The starting design is an antibody Fv that sits across strands and neighboring loops of its target, the molybdopterin synthase sulfur carrier subunit from Verrucomicrobiota.

Target: MKLRVLFFSVLRDITGTDEISVEVPAGATMGELLAQVEARWPKIAEWQGSLLLALDQTYVKRDEPLHDGGEVAIMPPVQGG

Starting design: VH: QVQLQESGPGLVKPSETLSLTCTVSGFSVSSYSLHWVRQAPGKGLEWLGVILPRGKTNYNTPFTSRLTISVDTSKNQFSLKLSSVTAADTAVYYCARTSMRALYHWGQGTLVTVSS VL: EIVLTQSPDFQSVTPKEKVTITCRASQSVIFLLHWYQQKPDQSPKLLIKHASELVSGIPSRFSGSGSGTDFTLTINSLEAEDAATYYCQQSFQFPWTFGQGTKLEIK

The predicted pose of the binder on its target:
Amino acid sequence: MKLRVLFFSVLRDITGTDEISVEVPAGATMGELLAQVEARWPKIAEWQGSLLLALDQTYVKRDEPLHDGGEVAIMPPVQGG
Amino acid sequence: QVQLQESGPGLVKPSETLSLTCTVSGFSVSSYSLHWVRQAPGKGLEWLGVILPRGKTNYNTPFTSRLTISVDTSKNQFSLKLSSVTAADTAVYYCARTSMRALYHWGQGTLVTVSS
Amino acid sequence: EIVLTQSPDFQSVTPKEKVTITCRASQSVIFLLHWYQQKPDQSPKLLIKHASELVSGIPSRFSGSGSGTDFTLTINSLEAEDAATYYCQQSFQFPWTFGQGTKLEIK
């Protein structure tokens, strides 16, 4: 399944883009998607669970199941950092 | 190009239902959050609500009992219905779409007057 | 709900002067605060997103700053076409909210 992943604030500086499309297995969770993101951009892992995560503009935890066509927002809890 | 355009009756009688349609191009209504904003004459902008890609809605508190936002994917349109209108609902109504959680794309607006 | 309070409500300004408009949020919106310009009979136009990011095509005399609860829109060297009403808006949590607006006029 495919998700739109949006990077905000300093995370865009790390990734070089504000949006990517990510493909994950059916039944994947937010935490599994975030693990793929952290593998590609290891500097994002430095937030150590303090990132704000939203699925379809609802703030969620890492165990939240994803769905095809979902919008994922990944945000630092404060600007800059 | 992302474009949005509002359409619907410009005059609605009190107690009736205000009904508007937003026709979009350059994107699918099923893929983005879609918003309605209004502005009474001489007043500020008022956020009415949103419909999310999976059909969940969030409405501004004063409108929770009267507002319905819905999507027609076959026509690439979304709509607003506001029931039991009064003169206080006279406003320019805008449809809008976000980019990165900011209201980047706006329709031109349509004036709806509530009058007997 | 998050209330956004702008200051001032109205300002009459001489061209080429610096203009500062503030927006105070009743609780933190982190950086999810945006600024819009609206001219008479026109749709709002996004100027600044995410507190400080200038939107493509917007003149560089516009800038935004702040985070959390206190935000500022600045117009360096005001031009006649900048006469408009300015709104801040938060997208941190539903319901989304606008400030009451700040009307700028040219002296």

The structures here are computed rather than measured, so every effect on binding is a prediction. Numbering runs sequentially along each chain. Binder residues carry VH or VL, and unprefixed residues belong to the target.

The target's Phe8 is surrounded by VH Met100, VH Arg101, VL Phe31, VL Leu32 and VL His50. In a target loop, Gln57 hydrogen-bonds with VH Ser33, and Tyr59 rests against VL Phe92. Elsewhere, VH Tyr32 lies against Arg4, and VL Glu53 forms a salt bridge with Arg12. Each design is built on and compared with the best so far, the incumbent.

## Design 1: VH 56 and 101

What does VH Lys56→Thr/VH Arg101→Met do?

It outperforms the start in silico and becomes the incumbent. At VH 101, methionine keeps Phe8 but trades arginine's Gln57 contact and Tyr59 hydrogen bond for packing against Met75. Gln57 now hydrogen-bonds with VH His35 and VH Thr98 instead of VH Ser33. VH 56 loses only a glancing touch on Thr58. A nonpolar side chain plausibly suits the Phe8 patch, though neither swap is tested alone.

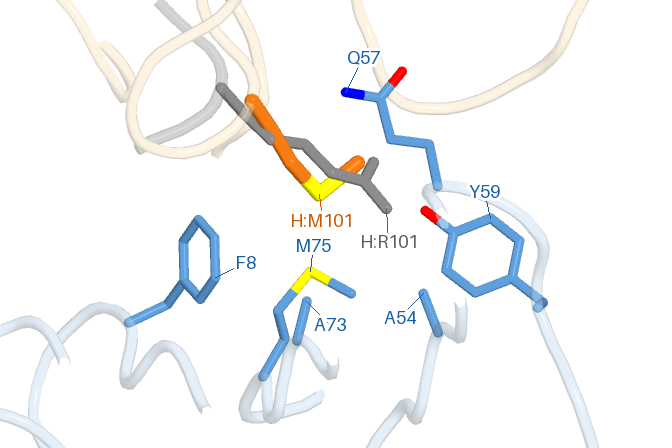
VH Arg101→Met, old side chain gray and new orange, with target Phe8, Gln57, Tyr59 and Met75 in blue. Dashes in these pictures mark polar contacts in a single prediction; a bond that most other predictions lack is treated as absent in the text.

## Design 2: VH 53 and 56

How does VH Pro53→Leu/VH Thr56→Lys fare?

This design outperforms the incumbent in silico, and both swaps carry forward. Leucine keeps proline's contact with Asp56 and also reaches His67, while VH Met101 slips off Met75. Neither residue at VH 56 holds the target steadily, so leucine's longer reach is a possible, unisolated explanation.

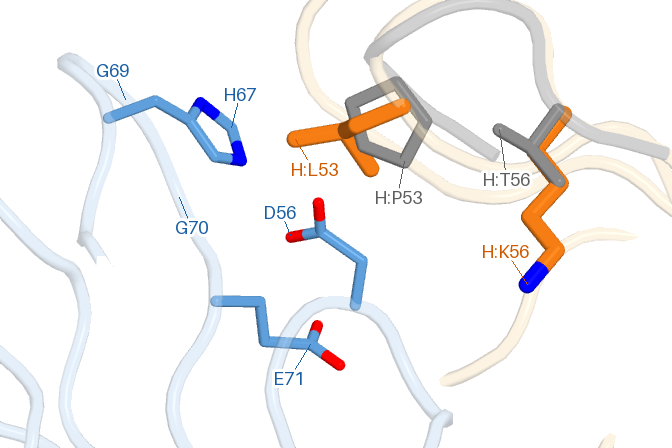
VH Pro53→Leu/VH Thr56→Lys near Asp56, His67 and Gly70.

## Design 3: VH 54 and VL 28

What follows from VH Arg54→Tyr/VL Ser28→Arg?

The pair underperforms in silico and is dropped. Tyrosine still lies against His67 and hydrogen-bonds to the Asp68 backbone, but arginine's salt bridge to Asp56 and hydrogen bond to His67 disappear. VL Arg28 only grazes Pro77. Removing a positive charge beside an acidic residue may be the cost.

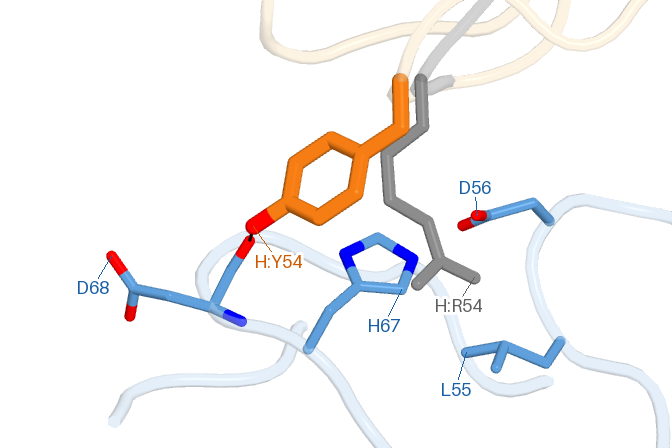
VH Arg54→Tyr beside Asp56, His67 and Asp68.

## Design 4: VH 33 and VL 30

Where does VH Ser33→Pro/VL Ile30→Tyr rank?

In silico it underperforms, so the incumbent stays. Proline touches Gln57 as serine does. Tyrosine covers Leu52 and Pro77, where isoleucine merely brushes Leu52. However, VL Phe92 loses its backbone hydrogen bond to Tyr59 and VL Phe31 leaves Ser9, suggesting that the added packing comes with a shifted fit.

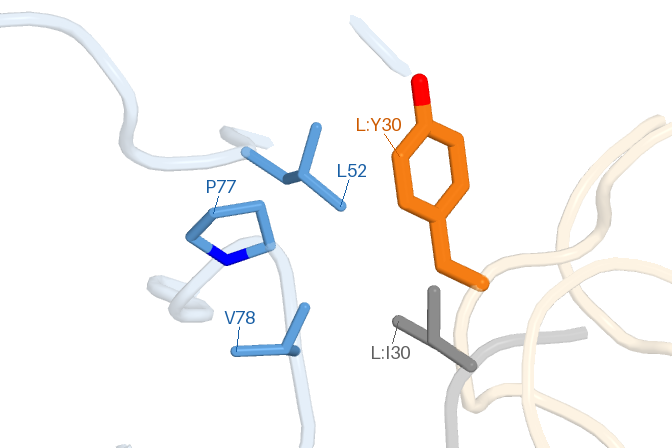
VL Ile30→Tyr with Leu52, Pro77 and Val78.

## Design 5: VL 30 and 31

What happens with VL Ile30→Ala/VL Phe31→Met?

It underperforms by a wide margin in silico. VL 30 remains peripheral. Methionine retains Met75 and Pro76 but lacks the ring's contacts with Phe8 and Ser9, and the backbone hydrogen bonds to Arg4 and Tyr59 vanish. A broad aromatic face probably spans this patch better than a flexible chain.

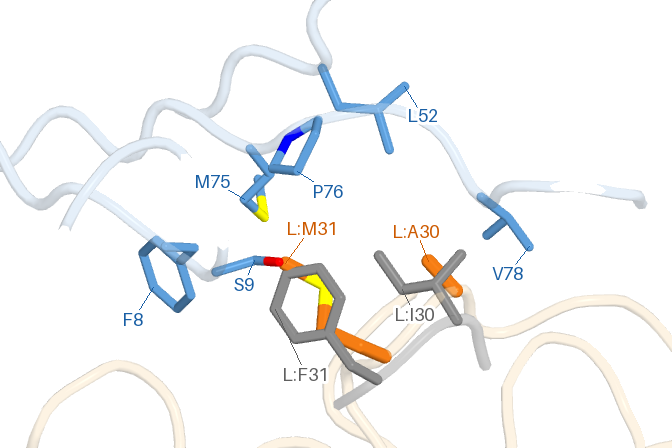
VL Ile30→Ala/VL Phe31→Met near Phe8, Leu52, Met75 and Pro76.

## Design 6: VH 33 and VL 30

How does VH Ser33→Arg/VL Ile30→Tyr compare?

The design heavily underperforms the incumbent in silico. Tyrosine again meets Leu52 and Pro77. Arginine keeps Gln57 and gains a salt bridge to Asp56, but brings its charge close to Arg4, which separates from VH Ser31 and VH Tyr32. Design 4 differs only in having proline here and suffers less, so repulsion or bulk likely outweighs the salt bridge.

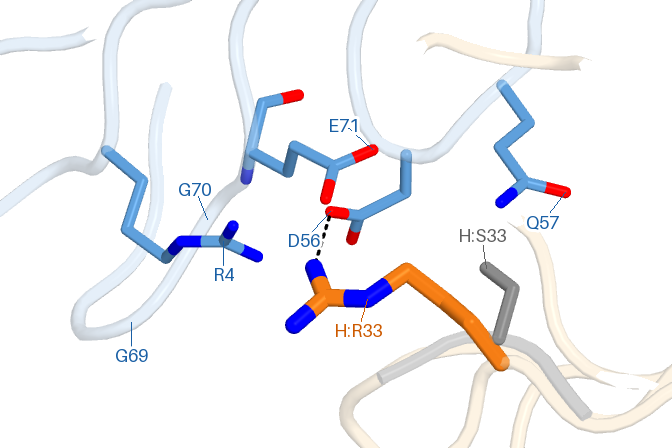
VH Ser33→Arg among Arg4, Asp56 and Gln57.

## Design 7: VH 33 and VL 30

What comes of VH Ser33→Thr/VL Ile30→Val?

It underperforms sharply in silico. Threonine turns serine's Gln57 contact into a hydrogen bond, and valine settles against Leu52 and Pro77. These local gains do not explain the result, though the loss of the backbone hydrogen bonds to Arg4 and Tyr59 may contribute.

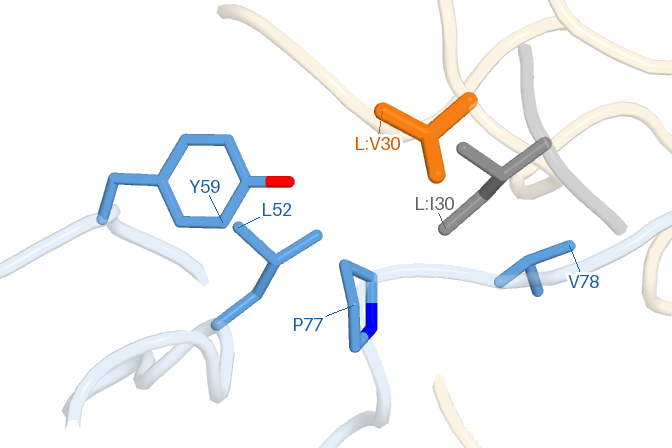
VL Ile30→Val beside Leu52, Tyr59 and Pro77.

## Design 8: VL 32 and 92

What is the effect of VL Leu32→Phe/VL Phe92→Trp?

In silico, the pair greatly underperforms. VL 32 moves from Phe8 to Leu52 and Met75, while tryptophan stays on Tyr59 without the backbone hydrogen bond. Neighboring VL Phe31 loses Phe8, Ser9 and Met75, as though the larger rings crowd it out.

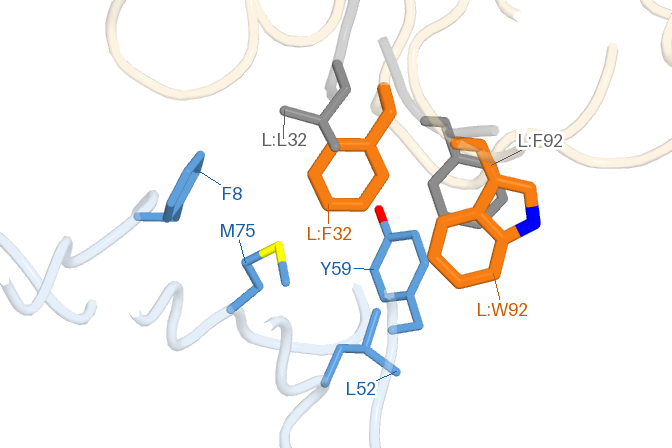
VL Leu32→Phe/VL Phe92→Trp with Phe8, Leu52, Tyr59 and Met75.

## Design 9: VH 32 and 53

How does VH Tyr32→Phe/VH Leu53→His turn out?

It underperforms substantially in silico. Phenylalanine preserves the Arg4 contact. Histidine keeps leucine's partners and adds Gly70 and a hydrogen bond to Asp56. Meanwhile, VH Arg54 loses its hydrogen bond to His67 and VH Ser33 leaves Gln57, but the contacts hardly account for so large a drop.

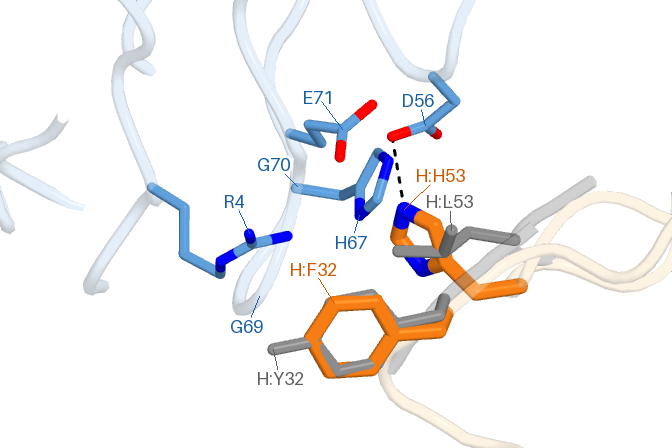
VH Tyr32→Phe/VH Leu53→His near Arg4, Asp56, His67 and Gly70.

## Design 10: VH 31 and 101

Where does VH Ser31→Tyr/VH Met101→Leu land?

It outperforms the incumbent, still design 2, in silico and replaces it. Tyrosine preserves the backbone hydrogen bond to Arg4 and adds packing against Gly69, where the lack of a side chain can leave room for a ring. Leucine holds Phe8 as methionine does and also meets Gln57, which now touches VH Leu52 instead of VH Ser33. Either swap, or both, may make the fit snugger.

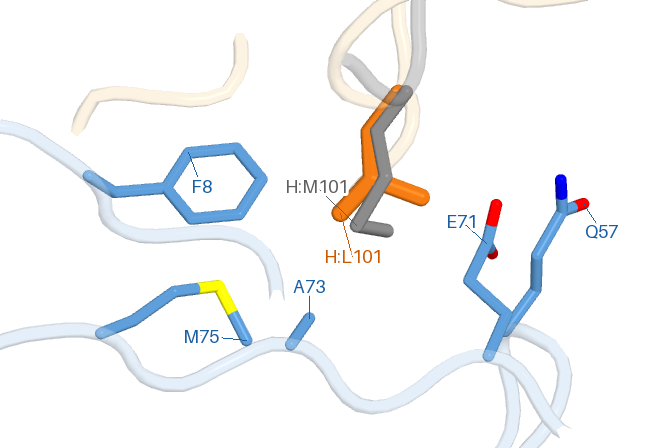
VH Met101→Leu beside Phe8, Gln57 and Met75.

## Design 11: VH 98 and VL 55

What results from VH Thr98→Asp/VL Val55→Glu?

The design underperforms severely in silico, and its placement is too uncertain to read new contacts. In the incumbent, VH Thr98 hydrogen-bonds to Gln57, while VL Val55 has no lasting target contact. Burying a charge beside Gln57 could be costly, but the VL swap may matter too.

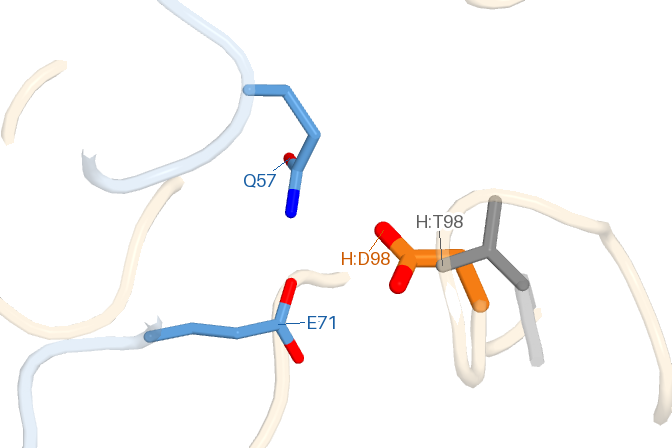
VH Thr98→Asp with Gln57 and Glu71.

## Design 12: VH 32 and 98

How does VH Tyr32→Leu/VH Thr98→Ser perform?

It also greatly underperforms in silico, yielding no reliable model of the complex. The swaps remove the ring against Arg4 and trim a hydrogen-bond partner of Gln57. Serine keeps a hydroxyl, so side-chain shape at one or both positions may be what is missing.

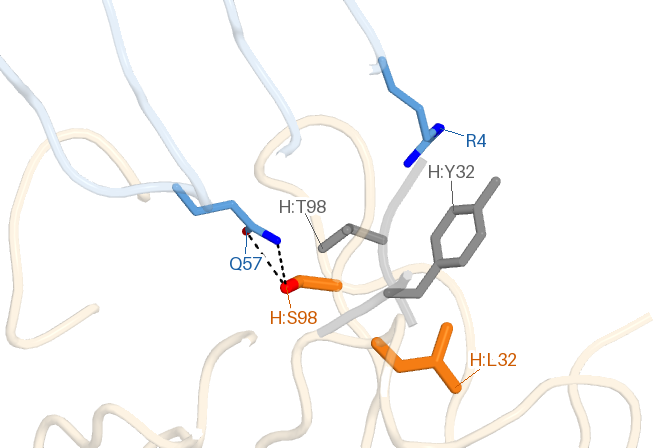
VH Tyr32→Leu/VH Thr98→Ser with Arg4 and Gln57.

## Design 13: VH 32 and 53

What does VH Tyr32→Gly/VH Leu53→Ile bring?

This pair underperforms in silico. Glycine has no side chain to lay against Arg4, which also loses its backbone hydrogen bond with VH Tyr31 and ends up near the like-charged VH Arg97. Isoleucine keeps Asp56 but misses His67 and Gly70, which the incumbent's leucine reaches. Thinner packing at both sites is a reasonable explanation.

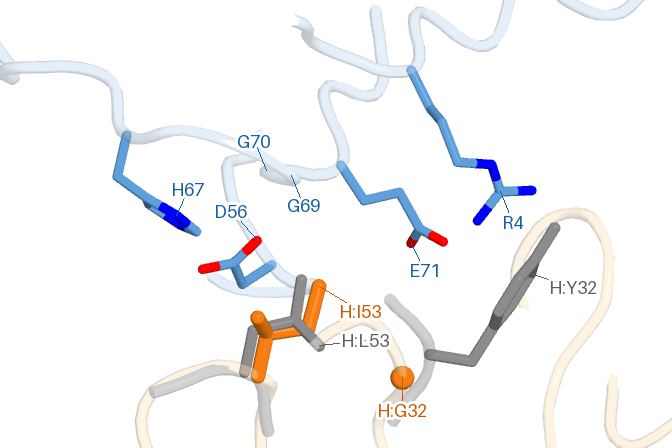
VH Tyr32→Gly/VH Leu53→Ile near Arg4, Asp56, His67 and Gly70.

## Design 14: VL 30 and 31

How does VL Ile30→Tyr/VL Phe31→Leu rank?

By a large margin, it underperforms in silico. Tyrosine again engages Leu52 and Pro77, but leucine only skims Ser9, abandoning phenylalanine's contacts with Phe8, Met75 and Pro76. VH Tyr31 also loses Arg4 and Gly69. Extra packing at the rim apparently cannot replace the ring on the Phe8 patch.

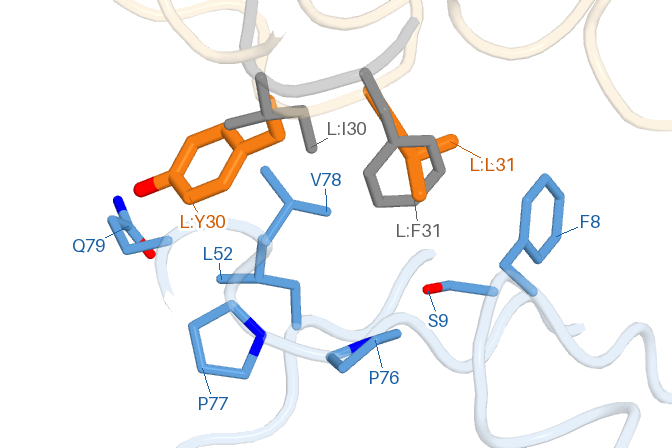
VL Ile30→Tyr/VL Phe31→Leu with Phe8, Ser9, Leu52 and Pro77.

## Design 15: VH 35 and VL 50

What happens with VH His35→Asn/VL His50→Ile?

It heavily underperforms in silico, leaving the incumbent in place. Before the swaps, VH His35 hydrogen-bonds to Gln57 and VL His50 flanks Phe8. Afterward no dependable arrangement emerges, so disruption of either site is only an inference.

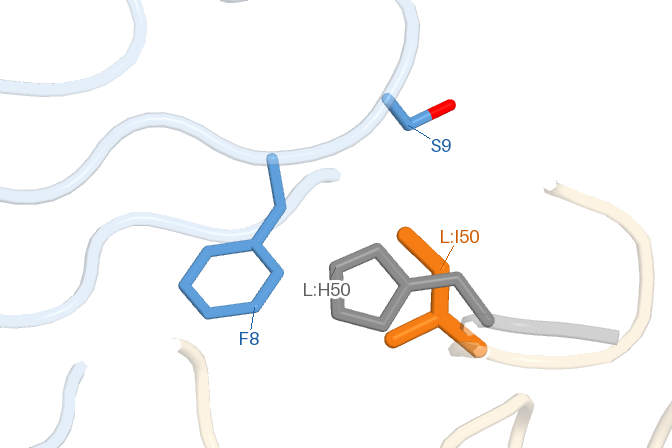
VL His50→Ile with Phe8 and Ser9.

## What the predictions favor

Design 10 is the best of the series and far outperforms the start in silico. Its net swaps are VH Ser31→Tyr/VH Pro53→Leu/VH Arg101→Leu.

Final design: VH: QVQLQESGPGLVKPSETLSLTCTVSGFSVSYYSLHWVRQAPGKGLEWLGVILLRGKTNYNTPFTSRLTISVDTSKNQFSLKLSSVTAADTAVYYCARTSMLALYHWGQGTLVTVSS VL: EIVLTQSPDFQSVTPKEKVTITCRASQSVIFLLHWYQQKPDQSPKLLIKHASELVSGIPSRFSGSGSGTDFTLTINSLEAEDAATYYCQQSFQFPWTFGQGTKLEIK

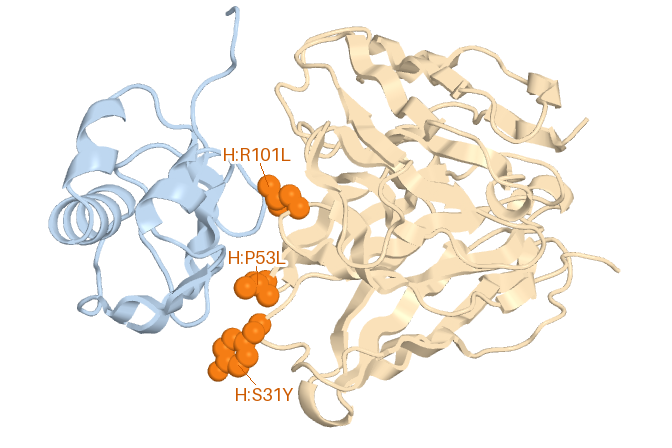
The final complex, target pale blue and binder pale orange, with side chains that differ from the start as orange spheres.

The predictions favor nonpolar and aromatic side chains around Phe8: VH Met100, VH Leu101, VL Leu32, VL His50 and the ring of VL Phe31, which also spans Met75 and Pro76. For Gln57, they favor hydrogen bonds from VH His35 and VH Thr98, enclosed by VH Leu52, VL Phe94 and VL Trp96. Around these sites, the preferred design places tyrosines at VH 31 and 32 by Arg4, VH Leu53 and VH Arg54 against His67, VL Phe92 on Tyr59, and acidic VL Glu53 opposite Arg12.

The predictions disfavor removing the VL 31 ring, enlarging VL 32 and 92 together, replacing the small VH Ser33, especially with a positive charge, and disturbing Gln57's hydrogen-bond partners. Because the swaps come in pairs, these single-position preferences remain inferences. Added contact at VL 30 never accompanies better predicted binding here, and every design seen to lose a backbone hydrogen bond to Arg4 or Tyr59 underperforms in silico.